# Designing a minibinder for phosphoribosylglycinamide formyltransferase

A tyrosine sits in a glycine-rich loop of phosphoribosylglycinamide formyltransferase, a purine biosynthesis enzyme, here from Gammaproteobacteria. This enzyme is the target for a 63-residue minibinder.

Target sequence: MKISFLASHGGSSARAIIDAIRTDKLDAEIGVLITNNRDSNILQWCLDNDIEVHHISAKTHRGEDNADEAIQTVLRDANTDLVVCSGYMKKIGPATLRVYPYKILNIHPALLPKFGGIGMYGDHVHRAVLDAGEKESGATVHYVTDNIDEGPIIKQQIIAVDVDDTIESLRNKVQSCEAELYLSALQDILKDE

Starting binder: QILGLPLTPEVIDDMKDLYEVYKMDDGEPSRNLRELLAVFIKEYKAKATPEELLKEIIKRFGQ

The predicted pose of the binder on its target:
């Protein structure tokens, strides 16, 4: 199984998964990484770590529809079987979704279906959790569909929300579990092949 | 203030977040960014289109 990645910034889960493949902790092959952000840390990390990386955005391809077609083409040309989103800030387009139905994964820093959807990104999620007085938060690995954060759930990790948690402390707690959760979800998917 | 927005710390912080999304898209007004701008406009009852709001955000944080 060949895994390719989409990332917009640091790509921390993508880097952890690539390291797991390279150390034989995950029985998969590395495809390509695609970023929409020329200035991303993940782009430089890929160059430094011998990962084939492509910069594809609405700017590089003169529109979002053209960028979507380019993403789909790059993924197919790499013989990609599964796509992993790691902090990817763009909605997956219809050309890519059509080729990879139930083959695109994302991780969201909440216990979906709560705290998902438009506007629920980054620290906005943790602020909403704290403002709601929730006693639990966590992360969710799910399939990507045309509805943001509404695809089938693969795996979740629950994290306790302490009374004295801040946005920063909750973010750090949730982020600390994300790579392991994603790896566990991928291992489950690989077993079912 | 062309948009009639009070520049509270909450409004400013949310405008900064939209600017960061804009930068992560290579400085392009993507469909995702337009949706987020529309959410902001509705929440704060801003007197602006998404395009006018984005222009003001770029003017304010684009240095």
């Amino acid at each position: 199984m060949k895994i390719s990645f989409l990332a917009s910034h640091g790509g921390s889960s993508a880097r952890a998964i690539i390291d797991a493949i390279r150390t034989d902790k995950l029985d998969a092959e590395i495809g390509v990484l695609i970023t929409n952000n020329r200035d991303s840390n993940i782009l430089q990390w890929c160059l430094d770590n011998d990962i084939e990386v492509h910069h594809i955005s609405a700017k590089t391809h003169r529109g979002e529809d053209n960028a979507d077609e380019a993403i789909q083409t790059v993924l197919r040309d790499a013989n990609t079987d599964l796509v992993v989103c790691s902090g990817y800030m763009k909605k997956i387009g219809p050309a890519t979704l059509r080729v990879y139905p139930y083959k695109i994964l994302n991780i969201h820093p909440a216990l979906l279906p709560k705290f998902g959807g438009i506007g629920m990104y980054g620290d906005h999620v943790h602020r909403a959790v704290l403002d709601a007085g929730e006693k639990e938060s966590g992360a969710t690995v799910h399939y990507v569909t045309d509805n943001i954060d509404e695809g089938p759930i693969i795996k979740q990790q629950i994290i306790a929300v302490d009374v004295d948690d801040t946005i920063e402390s909750l973010r750090n707690k949730v982020q600390s579990c994300e790579a392991e959760l994603y790896l566990s979800a991928l291992q489950d998917i690989l077993k079912d092949e | 203030q062309i948009l009639g927005l009070p520049l509270t710390p909450e409004v400013i912080d949310d405008m900064k977040d939209l600017y960061e999304v804009y930068k992560m898209d290579d400085g392009e007004p993507s469909r995702n960014l337009r949706e987020l701008l529309a959410v902001f406009i509705k929440e704060y009852k801003a007197k602006a289109t998404p395009e006018e709001l984005l222009k003001e955000i770029i003017k304010r944080f684009g240095q």

All structures and binding outcomes here are computed, and none has been checked by experiment. Each round makes replacements in the incumbent, the best binder so far. The starting design is the first incumbent, and it has no reliable pose on the target.

## Round 1: K23I/E28R/R31Y

The replacements fall in the binder's helix 1, the following loop and helix 2, respectively. Without a reliable pose, the old residues have no known partners. Scoring of K23I/E28R/R31Y against the target places it below the incumbent. The variant also lacks a dependable pose, so contacts cannot explain the decline.

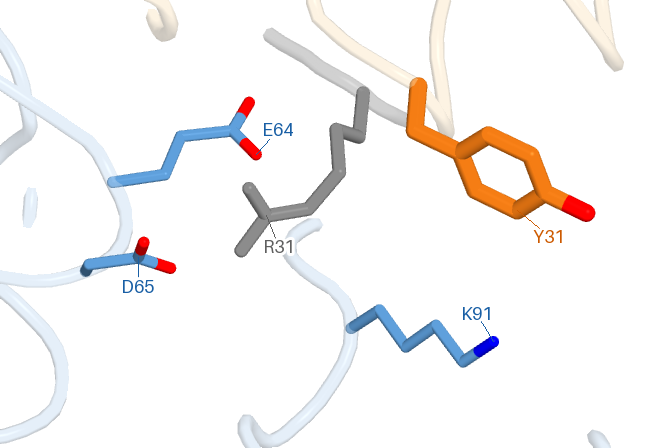
R31Y near target E64, D65 and K91, with the old side chain gray, the new one orange and target residues blue. These views use one predicted model apiece and draw its polar contacts as dashes; some don't hold up in repeat predictions, and the text doesn't count them.

## Round 2: L36N

Binder L36, in helix 2 and with no assignable contacts, becomes a polar asparagine. Introducing L36N is predicted to lower binding. The placement remains uncertain and offers no structural reason, and the starting design stays.

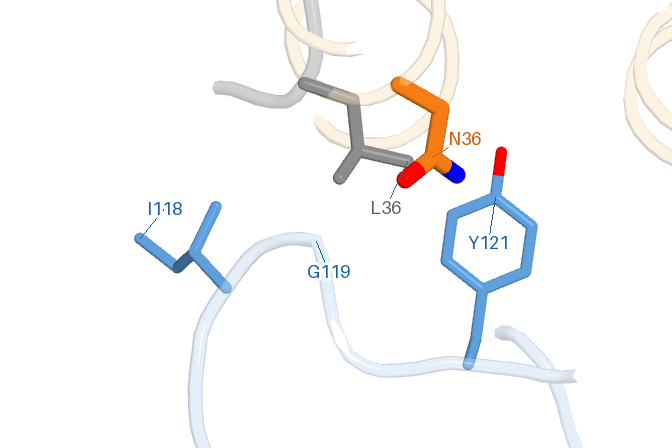
L36N with target I118, G119 and Y121.

## Round 3: L7M/D17S/V21L/N32Y

These replacements span an early loop (L7), helix 1 (D17, V21) and helix 2 (N32), none with established contacts. If the binder undergoes L7M/D17S/V21L/N32Y, its complex is expected to form more readily, and this variant becomes the incumbent.

A credible pose now appears. Binder S17 rests against target Y121, L21 against M89 and Y121, and Y32 against M89, K91, I118 and I148. M7 has no consistent partner. The larger leucine and tyrosine plausibly cover a hydrophobic patch, while serine removes a charge beside it, but their contributions cannot be separated.

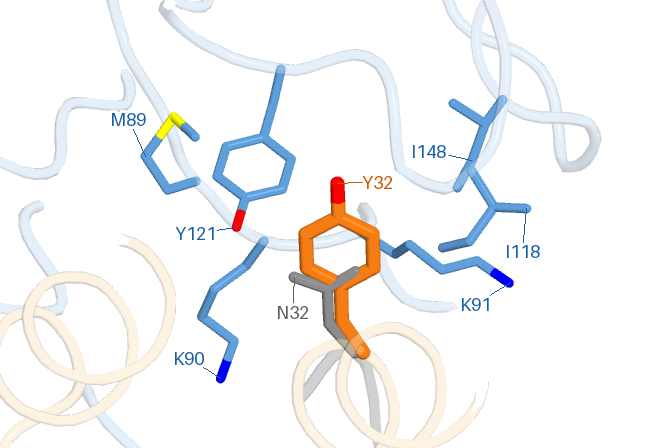
N32Y among target M89, K90, K91, I118, Y121 and I148.

## Round 4: L21F

Binder L21, lying against target M89 and Y121, becomes aromatic. What L21F produces in the model is weaker binding. The pose is no longer reliable, which suggests that hydrophobicity alone is insufficient here and that a rigid ring fits less well than leucine. L21 stays.

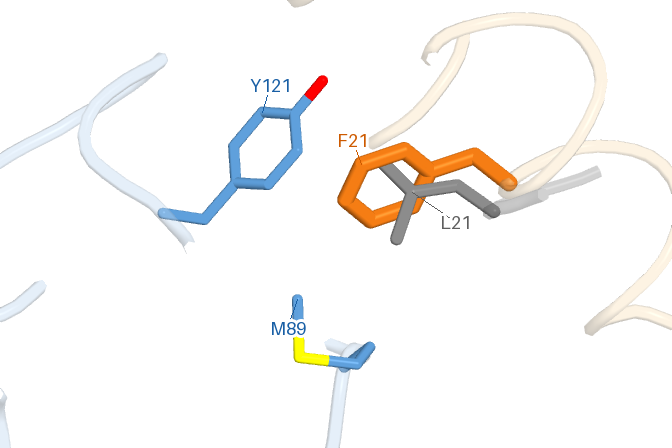
L21F beside target M89 and Y121.

## Round 5: D14N/S17T/L21K/E28S

Binder D14 forms a salt bridge with target R127 and touches H124. S17 and L21 contact target Y121, L21 also meets M89, and E28 grazes A58 and K59. Predicted affinity following D14N/S17T/L21K/E28S turns out much lower, with no trustworthy pose. Neutralizing D14 and putting a charge on the hydrophobic patch are both plausible causes.

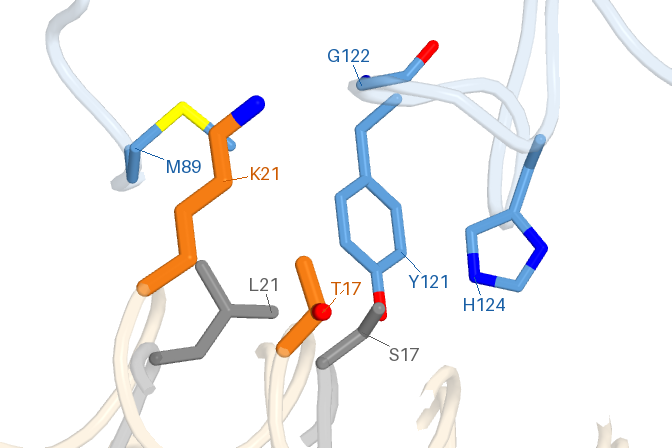
L21K and S17T, overlaid on the incumbent's pose, with target M89, Y121, G122 and H124.

## Round 6: D14E/S17N/D26E/E28F

Besides D14, S17 and E28, this round alters the binder's loop residue D26, which hydrogen bonds to target H55, S57 and the backbone of R38. Our model suggests that D14E/S17N/D26E/E28F greatly hinders recognition of the target. No firm placement survives. Both aspartate replacements keep their charge but add length, so reach may matter, although S17N or E28F could also be responsible.

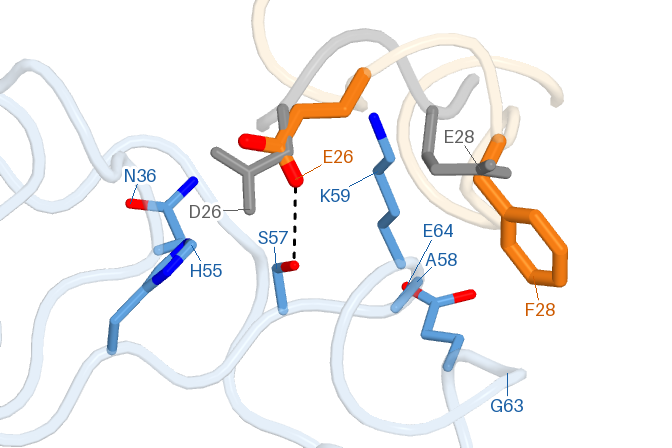
D26E and E28F near target N36, H55, S57, A58, K59 and E64.

## Round 7: L36N

L36N is now made in the round 3 incumbent, where binder L36 lies against target I118 and Y121. Scoring places this variant far above the incumbent, and it is carried forward.

Binder N36 hydrogen bonds to the backbone of target G119 while keeping contact with Y121. Elsewhere, binder S17 gains hydrogen bonds to target Y121 and H124, and E10 comes against R127. An amide can satisfy an exposed backbone group as leucine cannot. The same replacement ranked lower in round 2, so its benefit probably depends on the round 3 residues first positioning the helix.

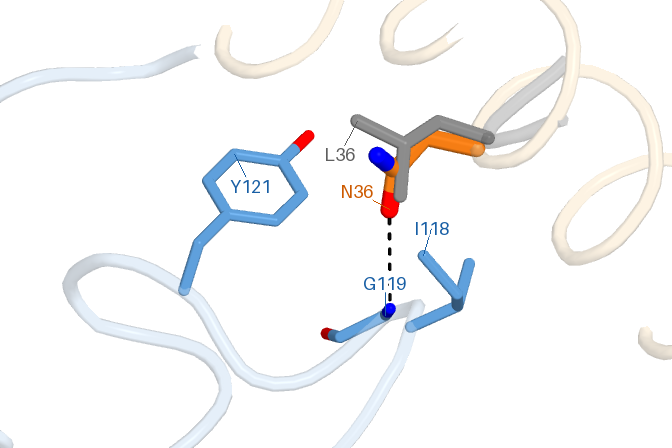
L36N alongside target I118, G119 and Y121.

## Round 8: S30D

Binder S30, in the loop before helix 2, only brushes target E64 and K90. Introducing S30D is predicted to lower binding sharply.

D30 forms a salt bridge with target K90 but also sits close to the negative E64. Binder M24 gains contact with target N37 yet loses its backbone hydrogen bond to target N36, and the bond from S17 to Y121 disappears. Repulsion and a shifted loop probably outweigh the new ion pair. S30 stays.

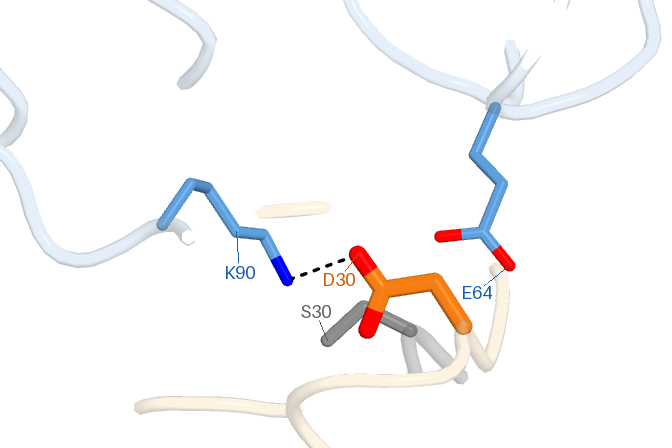
S30D with target E64 and K90.

## Round 9: D14N/D25Y/V39F

Binder D14 pairs with target R127, and V39 in helix 2 touches I118. D25, in the loop, hydrogen bonds to target N36 and pairs with K90, though it lies near the like-charged E64. If the binder undergoes D14N/D25Y/V39F, its complex is expected to form far less readily. The pose becomes uncertain, perhaps because salt bridges vanish just as bulky rings enter the interface.

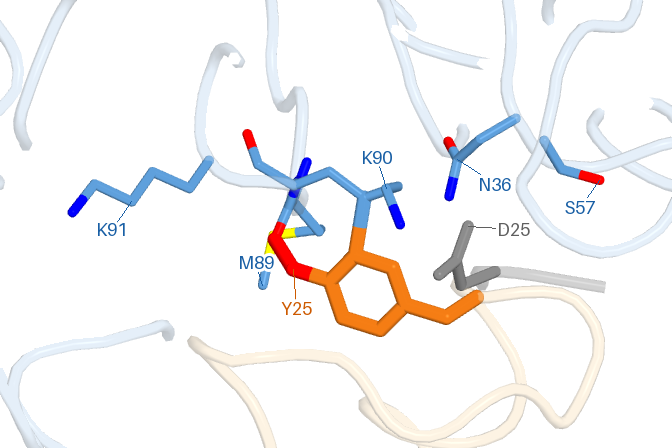
D25Y near target N36, S57, M89, K90 and K91.

## Round 10: E10A/L21V/K23P

In the binder's helix 1, E10 touches target R127, L21 covers M89 and Y121, and K23 skims N37. What E10A/L21V/K23P produces is much weaker predicted binding, without a dependable pose. Proline may distort the helix, and valine may be too short for the patch, but neither is tested alone here.

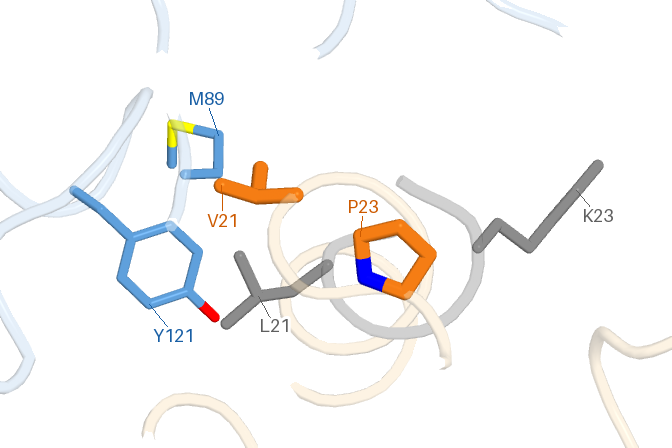
L21V and K23P, overlaid on the incumbent's pose, with target M89 and Y121.

## Round 11: E10M/L21Y/D25Y/R31K

Binder E10, L21 and D25, with the contacts just described, change along with R31, which forms salt bridges with target E64 and D65. Computed affinity following E10M/L21Y/D25Y/R31K turns out far lower, and the model cannot place the variant reliably. Crowding by the tyrosines is a reasonable guess, consistent with L21F.

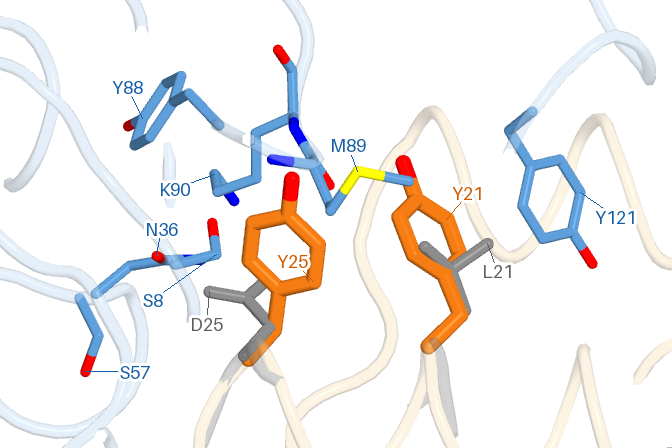
D25Y and L21Y, overlaid on the incumbent's pose, with target S8, N36, S57, Y88, M89, K90 and Y121.

## Round 12: D25N/R31E/K42E

Binder D25 lies between target K90 and E64, R31 pairs with E64 and D65, and K42 in helix 2 has no regular partner. Our model suggests that D25N/R31E/K42E enhances recognition of the target, making this the new incumbent.

Binder N25 keeps the hydrogen bond to target N36 and, while giving up the K90 salt bridge, now bonds to E64. E31 pairs with target K91 instead of the acidic residues. E42 stays off the interface, and E10 loses its packing against R127. Turning a repulsion into a hydrogen bond is an appealing explanation, but the gain belongs to the whole set.

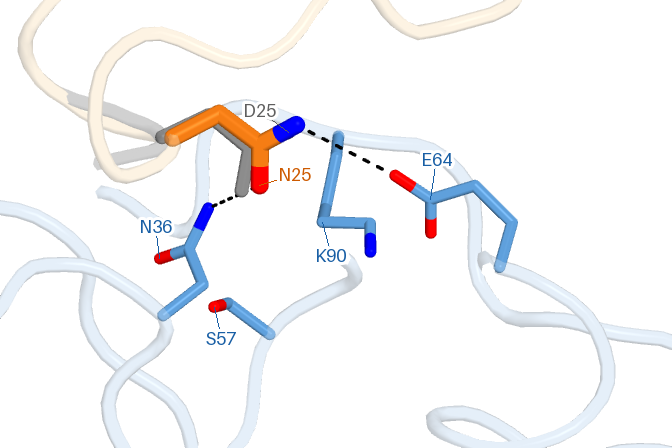
D25N with target N36, S57, E64 and K90.

## Round 13: N25H

Binder N25, hydrogen bonded to target N36 and E64, becomes histidine. Scoring of N25H places it far below the incumbent, with no convincing pose. Histidine can also form hydrogen bonds, so the likely problem is the size and geometry of its ring. N25 stays.

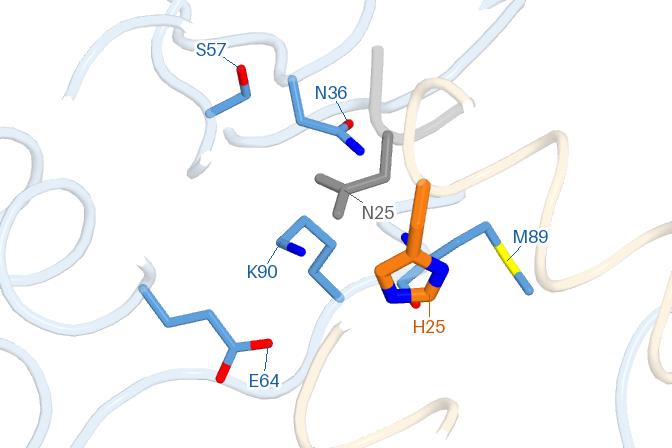
N25H near target N36, S57, E64, M89 and K90.

## Round 14: E10L/M24L/E28D/Y32W

Binder E10 has a salt bridge with target R127, and M24 nestles against S8, H9 and M89. E28 lies along target A58 and K59, while Y32 covers M89, K90, K91 and I118. Introducing E10L/M24L/E28D/Y32W is expected to lower binding greatly. The pose is lost, possibly because the ion pair goes while several packed side chains change shape.

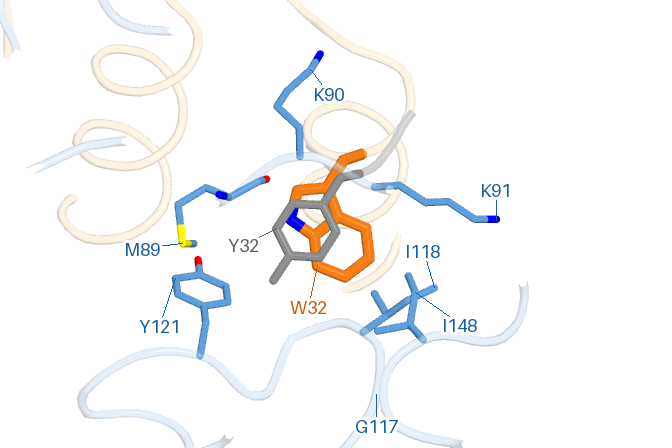
Y32W among target M89, K90, K91, G117, I118, Y121 and I148.

## Round 15: L37V/E43K/R60Y

Binder L37 in helix 2 and R60 in helix 3 make no lasting target contact, and E43 only just reaches target R127. If the binder undergoes L37V/E43K/R60Y, its complex is predicted to form about as readily. V37 and Y60 remain off the interface. K43 brings a like charge near R127, apparently too peripheral to cost much. The incumbent is retained.

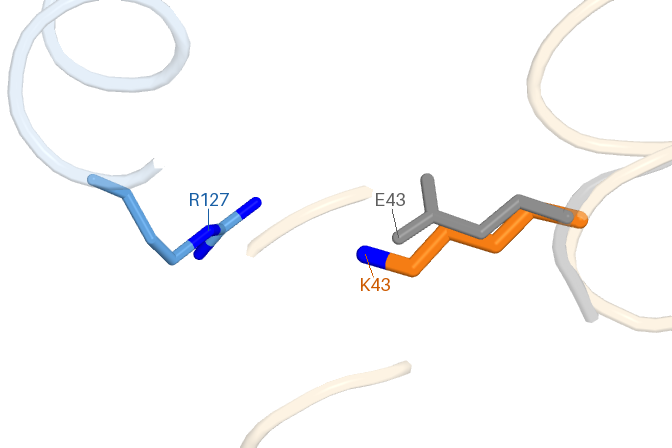
E43K beside target R127.

## Round 16: D26E/E31R/E43D

Binder D26 hydrogen bonds to target H55, S57 and the backbones of N36 and R38. E31 pairs with target K91, and E43 is at the fringe near R127. What D26E/E31R/E43D produces in the model is much weaker binding, with no secure placement. As in round 6, glutamate may overshoot the aspartate's partners, though restoring R31 also removes a salt bridge to K91.

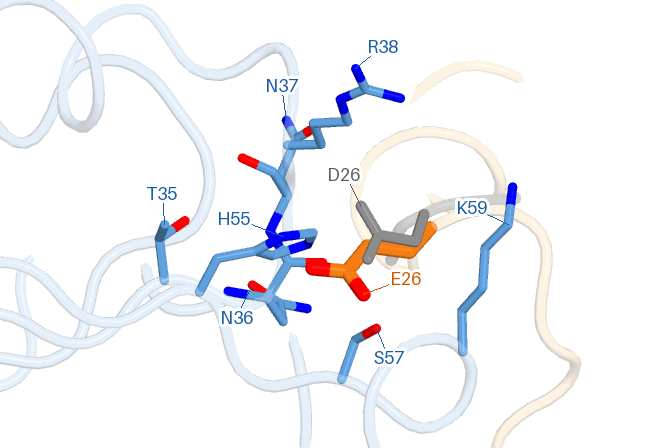
D26E, overlaid on the incumbent's pose, with target T35, N36, N37, R38, H55, S57 and K59.

## Round 17: N25A/E28D/N36L

Binder N25 bonds to target N36 and E64, E28 contacts A58 and K59, and the binder's own N36 bonds to the G119 backbone. Predicted affinity following N25A/E28D/N36L turns out far lower, and the pose is unreliable. Neither alanine nor leucine can make those side-chain hydrogen bonds, a likely cause that agrees with round 7.

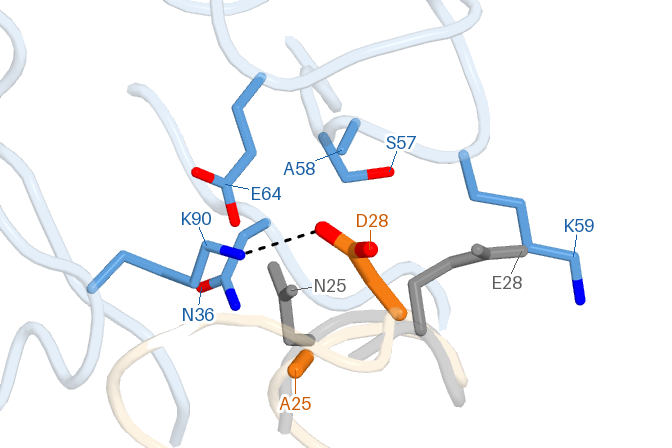
E28D and N25A near target N36, S57, A58, K59, E64 and K90.

## Round 18: L18A/L21F/Y32H

Binder L18 lightly touches target Y121, while L21 and Y32 both lie against M89 and neighboring surface. Our model suggests that L18A/L21F/Y32H severely hinders recognition of the target. No dependable pose remains. L21F was already unfavorable alone, and the smaller alanine and histidine may give up further packing.

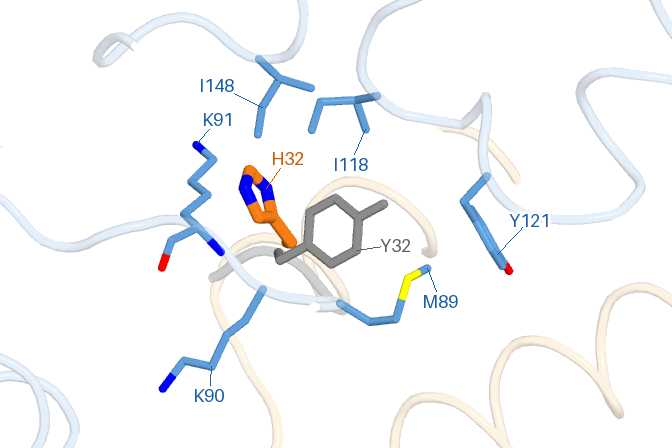
Y32H, overlaid on the incumbent's pose, with target M89, K90, K91, I118, Y121 and I148.

## The final design

The round 12 incumbent is the best overall. It carries L7M/D17S/V21L/D25N/R31E/N32Y/L36N/K42E, has a confidently modeled interface and ranks far above the start.

Final binder: QILGLPMTPEVIDDMKSLYELYKMNDGEPSEYLRENLAVFIEEYKAKATPEELLKEIIKRFGQ

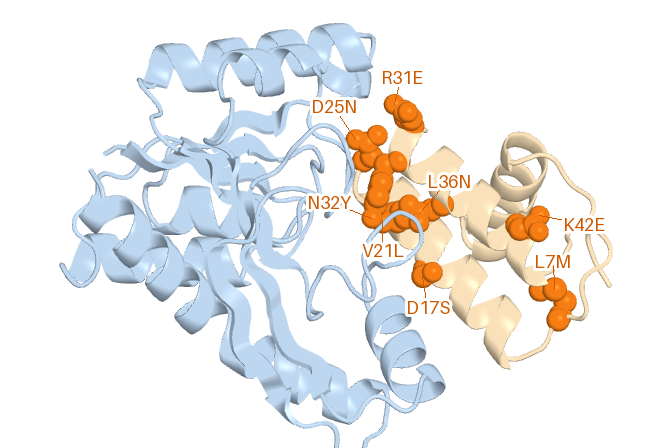
The final complex, with the target pale blue, the binder pale orange and side chains that differ from the start as orange spheres.

## What the target wants

The predictions favor closely fitted packing over target M89, I118 and Y121, supplied by binder L21, M24, Y32 and V39. Leucine appears to be the right size at position 21. Beside this patch, they favor small polar side chains: binder N36 for the G119 backbone once the pose is established, and S17 for Y121 and H124.

In the binder's loop, the favored residues are a neutral amide at 25 for target N36 and E64, and a short acid at 26 for H55, S57 and the R38 backbone. Acids also meet the target's positive charges, with binder E10 and D14 facing R127, and E31 and E35 facing K91.

Single replacements argue against phenylalanine at binder position 21, histidine at 25 and aspartate at 30, next to target E64. Combined replacements suggest, less firmly, avoiding a longer acid at 26, a neutral residue at 14 and other rings at 32. Binder positions 37, 43 and 60 appear more tolerant of change.